Interviewer: The target is the SbsA Ig-like domain-containing protein from Brachyspira, possibly just one domain of it.

Target: MTKHINKIIILIVSVFILSCSNKVTNPGNKVTISKRKGTYEGIAIRPTFRMRIMFKLDDQANIIYLERSSGKPVITEDKKINISTDVYSIATEFSFVLESTTYTIQFNSDSEISGGKLLENNSSTGENNNYDLTKIE

Starting antibody Fv: VH: QVQLQESGAEVMKPGASVKISCKATGYTFTSYLIEWVKQRPGHGLEWIGEIYPKKGYPYYNEKFKGKATFTADTSSNTAYMQLSSLTSEDSAVYYCARRVSSVLYWGQGTTLTVSS VL: DIELTQSPATLSVTPGDSVSLSCRASQSIRLFLHWYQQKSHESPRLLIKYAKTLASGIPSRFSGSGSGTDFTLSINSVETEDFGMYFCQQSMDFKYTFGGGTKLEIK

The predicted pose of the binder on its target:
Amino acid sequence: MTKHINKIIILIVSVFILSCSNKVTNPGNKVTISKRKGTYEGIAIRPTFRMRIMFKLDDQANIIYLERSSGKPVITEDKKINISTDVYSIATEFSFVLESTTYTIQFNSDSEISGGKLLENNSSTGENNNYDLTKIE
Amino acid sequence: QVQLQESGAEVMKPGASVKISCKATGYTFTSYLIEWVKQRPGHGLEWIGEIYPKKGYPYYNEKFKGKATFTADTSSNTAYMQLSSLTSEDSAVYYCARRVSSVLYWGQGTTLTVSS
Amino acid sequence: DIELTQSPATLSVTPGDSVSLSCRASQSIRLFLHWYQQKSHESPRLLIKYAKTLASGIPSRFSGSGSGTDFTLSINSVETEDFGMYFCQQSMDFKYTFGGGTKLEIK
Repeated sequence: MTKHINKIIILIVSVFILSCSNKVTNPGNKVTISKRKGTYEGIAIRPTFRMRIMFKLDDQANIIYLERSSGKPVITEDKKINISTDVYSIATEFSFVLESTTYTIQFNSDSEISGGKLLENNSSTGENNNYDLTKIE
Repeated sequence: QVQLQESGAEVMKPGASVKISCKATGYTFTSYLIEWVKQRPGHGLEWIGEIYPKKGYPYYNEKFKGKATFTADTSSNTAYMQLSSLTSEDSAVYYCARRVSSVLYWGQGTTLTVSS
Repeated sequence: DIELTQSPATLSVTPGDSVSLSCRASQSIRLFLHWYQQKSHESPRLLIKYAKTLASGIPSRFSGSGSGTDFTLSINSVETEDFGMYFCQQSMDFKYTFGGGTKLEIK
């Protein structure tokens, strides 16, 4: 009997968009969320250890994979999470909720693809982590 | 331009201590880890550990605990590594490096010679 | 600890030759493998990050491949400035380890 890796994820995406997505001008050379597809490595620094998070973003603005340092992935393809209904959004900040944890992706630039931060805020435990993000593929 | 400038070469006696400096310019010092790496002549590279300058959080390779001590001074944008109880085994080139994600951008190195 | 074994220890070549340098990990490090060049009396320089991504300012004659345990650095048409030491580094573990290096020397 498989252990219940249960992806009963009740996602309430509460979006306070603080981004500049409202600009009338078409992006031209701006980076849309669809162009940010790839694999990301996040590293958080703690007093005596380091933490890694890895996630994959597809070209439909879905998180299709998410893995924390402690092992098993918490998001897999069959339980993907959409972070933007507009794949042409040029916003640099996106959020999603997984169980009691809010994840906020903050890209460094709307003109270059790589780099950013990931904020992880667990409302049940009060634990907060800040990861420095790099697009690794 | 991003630059890490290490202090100059040192010649030390066994049993002494030495403090190697690593001055950062051209970037926000508190935003990146500083790594320390040992290279013995003609051999590979050995990771000593790292420090997070913003919080002063060190993380050591267990082999170097008690040998190396990391500090950082955010007012001068300078990281330090102190090596204690020097022996001939401590003779090496010591690099500091800025860690960006998982990769290293290296200073020029500091040659330490420990001889009687 | 994750061990990285580089081979060969020395490659003797003529400028214009194409070469491949090997790095093998003792366990899977997925894509967390990076390559550095160190010329005589210089500090290491980043060439390839995450197995195959060329670092900024590195000539396109350099390329990287592999994943898991077996990785290759390739130099297409070696130039005289390419002679020196090449090291691989893994970041799968936060305790970084390095290969023993491959010396690329003129024949």

Designer: All structures and binding effects here come from computation rather than measurement.

Interviewer: Numbering each chain sequentially, with H: for heavy, L: for light and target residues unprefixed, take H:Y59W/H:S102A/L:F32I/L:Y50H. H:Y59 rests on R50, H:S102 and L:Y50 hydrogen-bond to E41, and L:F32 covers E41, R52, M54 and I136. What happens?

Designer: Predicted binding is greatly reduced, with no reliable pose to inspect. Disturbing several partners of E41 at once may be costly.

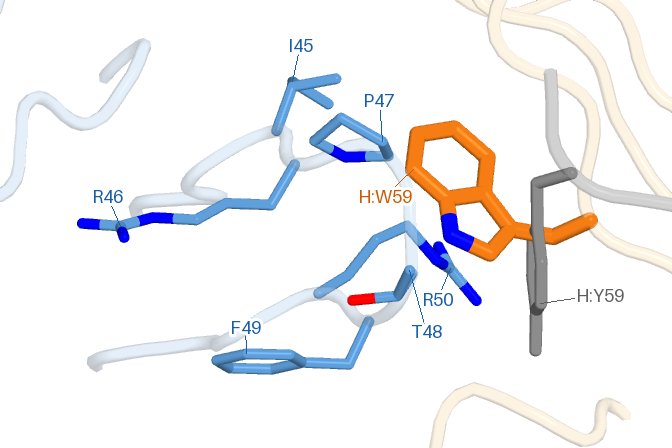
H:Y59W near target residues I45 to R50, with the old side chain gray, the new one orange and the target blue. Here and below, any dashes link polar atoms that lie close in one sampled model; some don't hold up in repeat predictions, and the text doesn't count them.

Interviewer: What about H:Y57I/H:Y59L/L:F32Y? In CDR-H2, H:Y57 lies against R46 and P47, and H:Y59 against R50, while L:F32 covers the patch around M54.

Designer: It scores below the starting design. The pose shifts, H:I57 only grazes the target, H:L59 meets T48 and R50, and L:Y32 keeps just R52. Branched side chains may substitute poorly for the flat CDR-H2 rings.

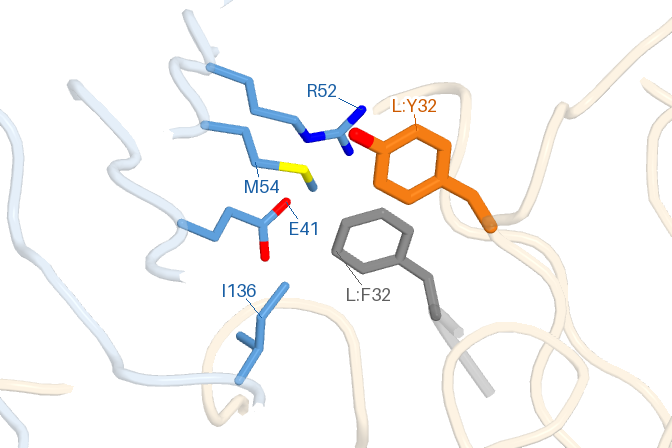
L:F32Y beside E41, R52, M54 and I136.

Interviewer: And L:Y50F/L:F94W? L:Y50 bonds to E41 and touches I136; L:F94, in CDR-L3, nestles against I43, R50, M51 and R52.

Designer: Predicted affinity is much lower. Lacking the hydroxyl, L:F50 loses the E41 bond, and L:W94 retains only R50, perhaps because its larger ring fits badly.

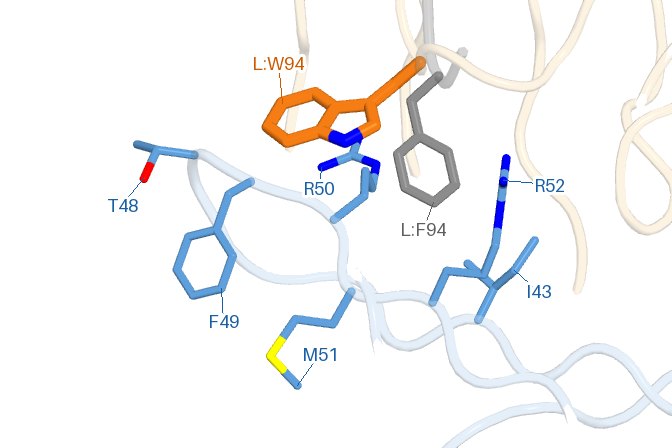
L:F94W with I43, R50, M51 and R52.

Interviewer: H:Y57R/H:P58M replaces the ring on R46 and P47, and a proline that brushes P47. How does it fare?

Designer: It scores far below the start and has no dependable pose. Arginine near R46 and R50 could be repelled, and removing proline could loosen the loop.

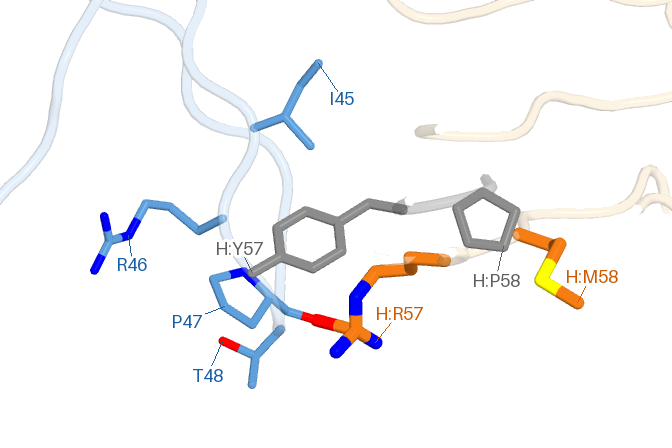
H:Y57R/H:P58M near I45, R46, P47 and T48.

Interviewer: In H:L33D/H:Y52H, both original residues lean on I45. The result?

Designer: Predicted binding is improved, so this becomes the working design. H:D33, in CDR-H1, forms a salt bridge with R50, which already pairs with H:E50. H:H52 stays on I45, joined by H:K55 and H:Y57, and H:Y57 gains a backbone hydrogen bond to R50. The added charge pairing plausibly helps, though the swaps aren't separated.

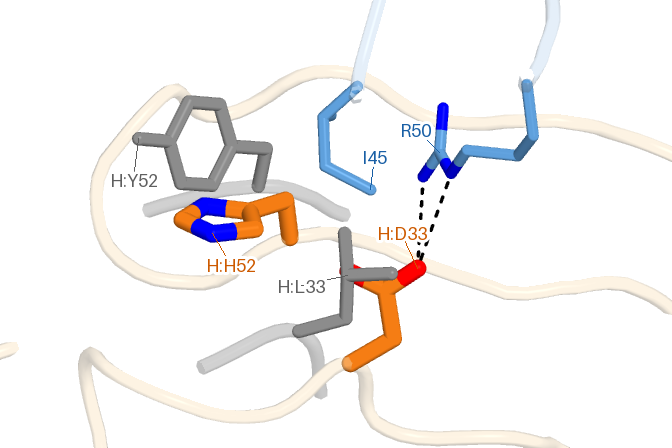
H:L33D/H:Y52H beside I45 and R50.

Interviewer: Consider H:Y57Q/H:S101N/L:F94Y. H:Y57 now spans I45 to P47, H:S101 in CDR-H3 contacts E41 and T134, and L:F94 sits against I43 and R50 to R52.

Designer: This variant is predicted to bind far worse. H:Q57 holds only P47, H:N101 loses E41, and L:Y94 leaves I43 for F49 and a backbone bond to R50. The H:D33 salt bridge also disappears, suggesting the arrangement around R50 is upset.

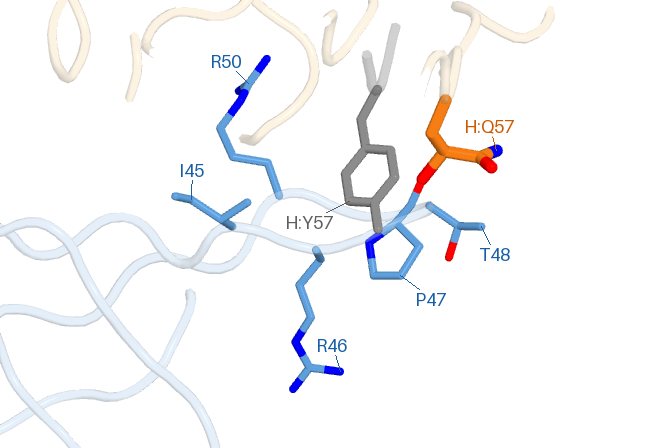
H:Y57Q with I45, R46, P47 and R50.

Interviewer: What of H:E50H/L:F32Y/L:F94I? H:E50 pairs with R50, L:F32 rests on R52 and M54, and L:F94 lies between I43 and R52.

Designer: It falls far below the working design in score, without a trustworthy pose. Removing both an acid and a ring from around R50 is a possible cause.

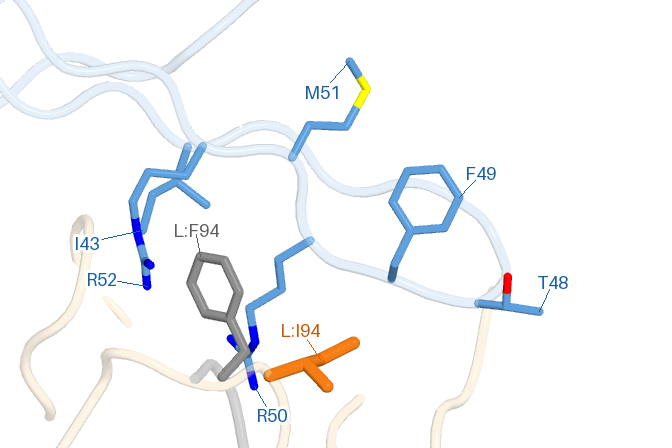
L:F94I near I43, R50, M51 and R52.

Interviewer: Then L:R30W/L:L31Y/L:S91L? In CDR-L1, L:R30 touches M54, bonds to Y65 and pairs with E67, while L:L31 meets I136. L:S91 makes a backbone bond to R52.

Designer: Predicted affinity is sharply lower. L:Y31 gains a bond to E137 and L:L91 keeps R52, but L:W30 merely lies against M54 and E67. Losing its positive charge probably hurts, and heavy-chain packing on I45 thins too.

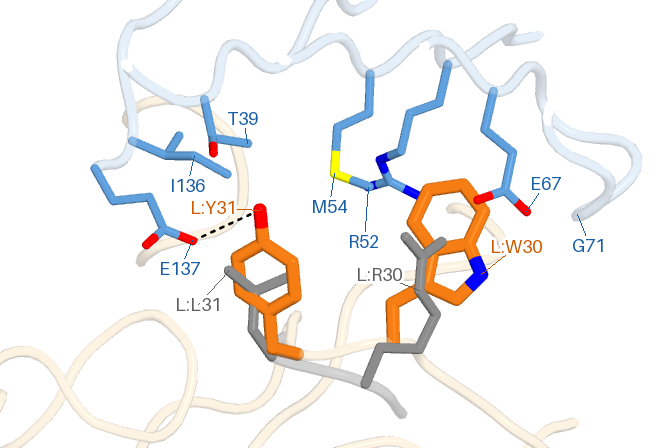
L:R30W/L:L31Y with M54, E67, I136 and E137.

Interviewer: H:S102A/L:T53R changes a serine bonded to E41 and a CDR-L2 threonine that skims I136. Where does it land?

Designer: It scores below the working design. L:R53 reaches I136, but alanine has no hydroxyl to offer E41, which is the likelier cost.

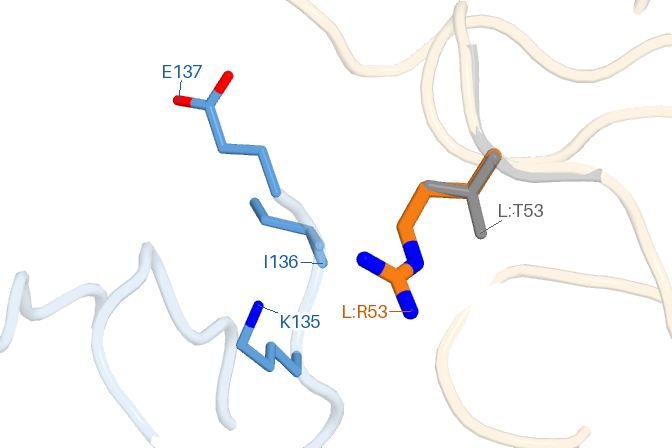
L:T53R near K135, I136 and E137, with the old binder superimposed on the new pose.

Interviewer: How about L:F32S/L:T53R/L:M92F/L:K95P? L:F32 covers R52 and M54, L:T53 skims I136, L:M92 makes a backbone bond to R52, and L:K95 has no lasting contact.

Designer: Predicted affinity is higher, and these swaps carry forward. L:F92 keeps the backbone bond and lays its ring on R52, which L:S32 vacates. L:R53 bonds to the K135 backbone, and L:P95 stays clear of the target. One ring may be taking over from another, enough to offset losing the H:S101 bond to E41 and L:F94 packing on I43.

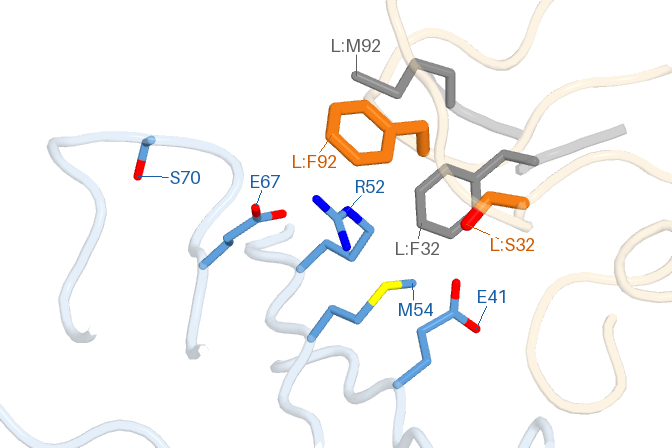
L:F32S/L:M92F with E41, R52, M54 and E67.

Interviewer: With H:I34L/L:I29F/L:L31F, only L:L31 steadily touches the target, now at E137. Any effect?

Designer: It is predicted to bind better and becomes the working design. L:F31 settles on M54 and Y65, a greasy surface that should suit a ring. L:F92 meets E67, L:R53 bonds to the I136 backbone, and H:R99 no longer crowds the like-charged R50. H:L34 and L:F29 remain out of contact but might help shape the loops.

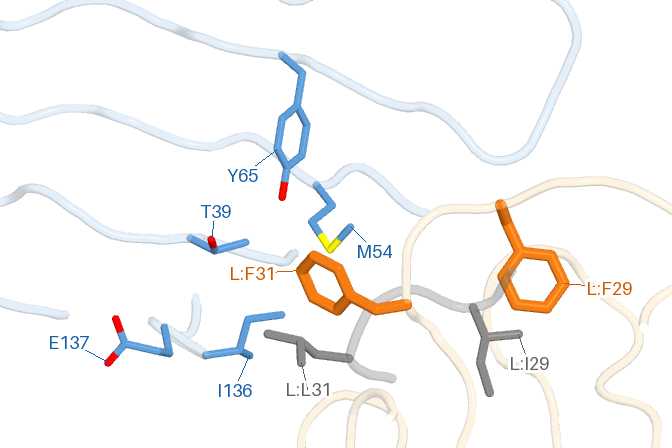
L:L31F/L:I29F near M54, Y65, I136 and E137.

Interviewer: H:D33I/H:S101G swaps the aspartate paired with R50 and a serine now only brushing E41, I43, T134 and I136. What follows?

Designer: Predicted binding is heavily reduced. H:I33 returns to I45, like the original leucine, and H:G101 stays marginal. That points to the salt bridge mattering, although glycine could also loosen CDR-H3.

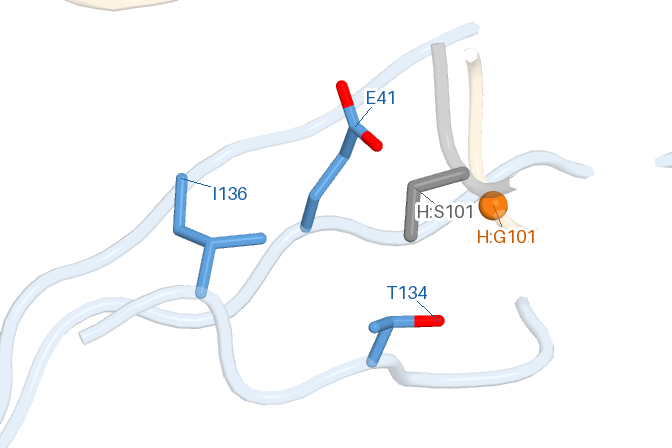
H:S101G beside E41, T134 and I136.

Interviewer: And H:Y59T/H:S101T/L:R30K? H:Y59 lines T48 to R50, H:S101 makes only glancing contact, and L:R30 lies along M54, Y65 and E67, pairing with E77.

Designer: The variant is predicted to bind worse. H:T59 bonds to the T48 backbone and H:T101 meets T134 and I136. L:K30 keeps Y65 and E77 but loses M54 and E67, so charge alone may not replace arginine's broad tip.

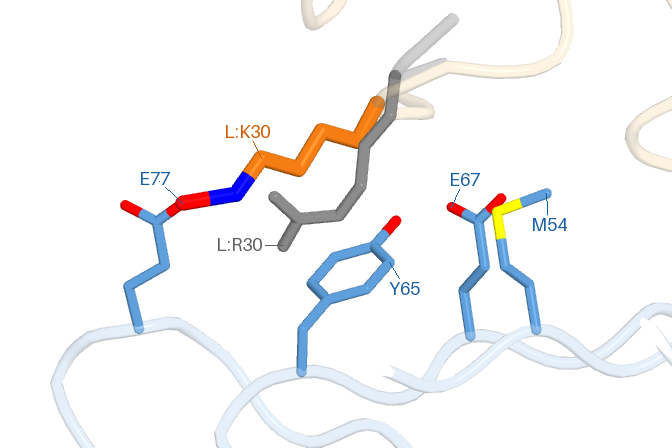
L:R30K with M54, Y65, E67 and E77.

Interviewer: Take L:F92L/L:F94N. L:F92 holds R52 and E67, and L:F94 rests on I43 and R50.

Designer: It scores far below the working design. L:L92 hardly reaches the target and loses its backbone bond, while L:N94 trades packing for a bond to the R50 backbone. Smaller side chains probably leave this surface underfilled.

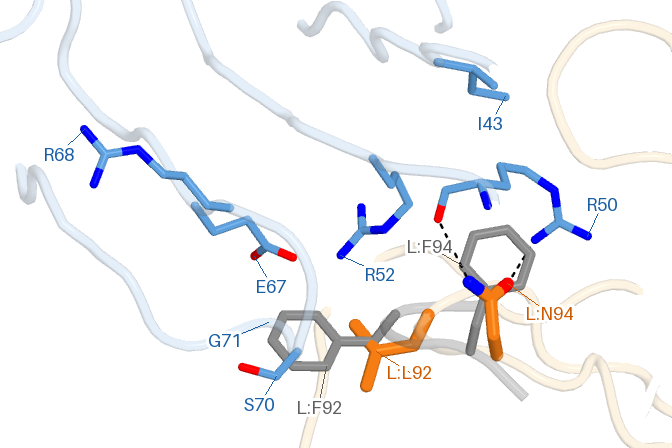
L:F92L/L:F94N near I43, R50, R52 and E67.

Interviewer: What about H:Y59E/H:R99K/L:Y50K/L:Y96F? H:Y59 lines T48 to R50, L:Y50 holds E41 and I136, and H:R99 and L:Y96 graze I43.

Designer: Predicted affinity is far lower, and no convincing pose emerges to explain it. The new charges look complementary to R50 and E41, but perhaps cannot replace tyrosine packing.

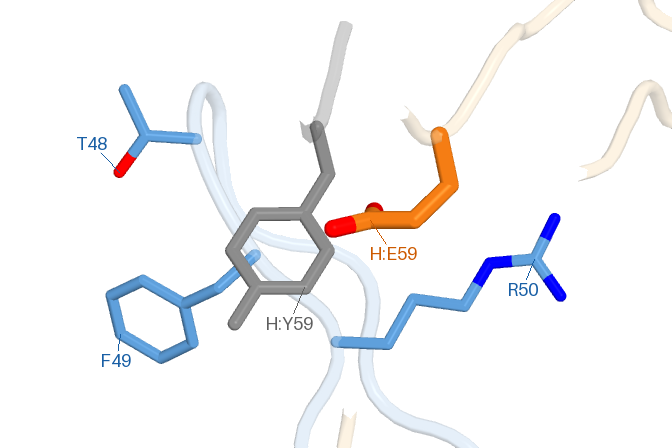
H:Y59E beside T48, F49 and R50.

Interviewer: H:Y57W/H:S102Y/L:S32I/L:F94Y adds bulk. H:Y57 spans I45 to P47, H:S102 bonds to E41, L:S32 brushes M54 and its neighbors, and L:F94 sits on I43 and R50. The outcome?

Designer: Predicted binding is greatly reduced. H:W57 preserves the old contacts and L:I32 reaches M54, but H:Y102 loses the E41 bond and L:Y94 loses I43. The H:D33 salt bridge goes too, possibly through crowding.

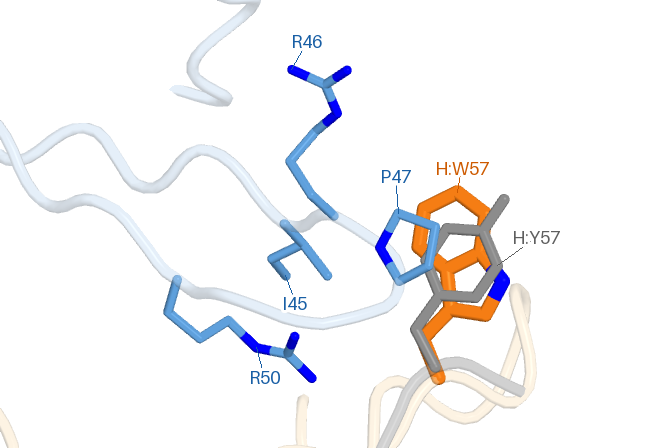
H:Y57W with I45, R46, P47 and R50.

Interviewer: Which design is best overall?

Designer: The one combining H:L33D/H:I34L/H:Y52H with L:I29F/L:L31F/L:F32S/L:T53R/L:M92F/L:K95P. It scores far above the start, with a confidently modelled interface.

Its sequence: VH: QVQLQESGAEVMKPGASVKISCKATGYTFTSYDLEWVKQRPGHGLEWIGEIHPKKGYPYYNEKFKGKATFTADTSSNTAYMQLSSLTSEDSAVYYCARRVSSVLYWGQGTTLTVSS VL: DIELTQSPATLSVTPGDSVSLSCRASQSFRFSLHWYQQKSHESPRLLIKYAKRLASGIPSRFSGSGSGTDFTLSINSVETEDFGMYFCQQSFDFPYTFGGGTKLEIK

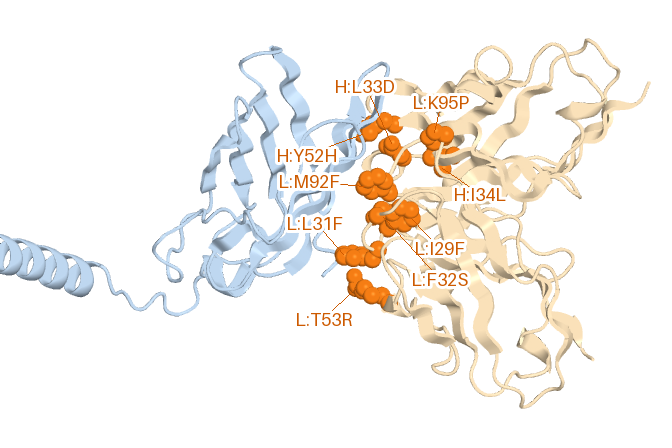
The final complex, with the target pale blue, the binder pale orange and side chains differing from the start as orange spheres.

Interviewer: So what does this target want?

Designer: The predictions favor acids at H:33 and H:50 around R50, and hydroxyls at H:S102 and L:Y50 for E41. They favor rings at H:52, H:57 and H:59 along I45 to R50, and phenylalanines at L:31 on M54 and Y65, L:92 by E67, and L:94 on I43 and R50. Arginine suits L:30 near E67 and E77, and L:53 by the I136 backbone. Backbone bonds from L:91 and L:92 hold R52, and L:32 can be small alongside L:F92.

They disfavor removing those charges or hydroxyls, shrinking the rings at H:57, H:59 or L:92, and replacing L:F94, even with another aromatic. Because swaps came in groups, each single-position preference remains an inference.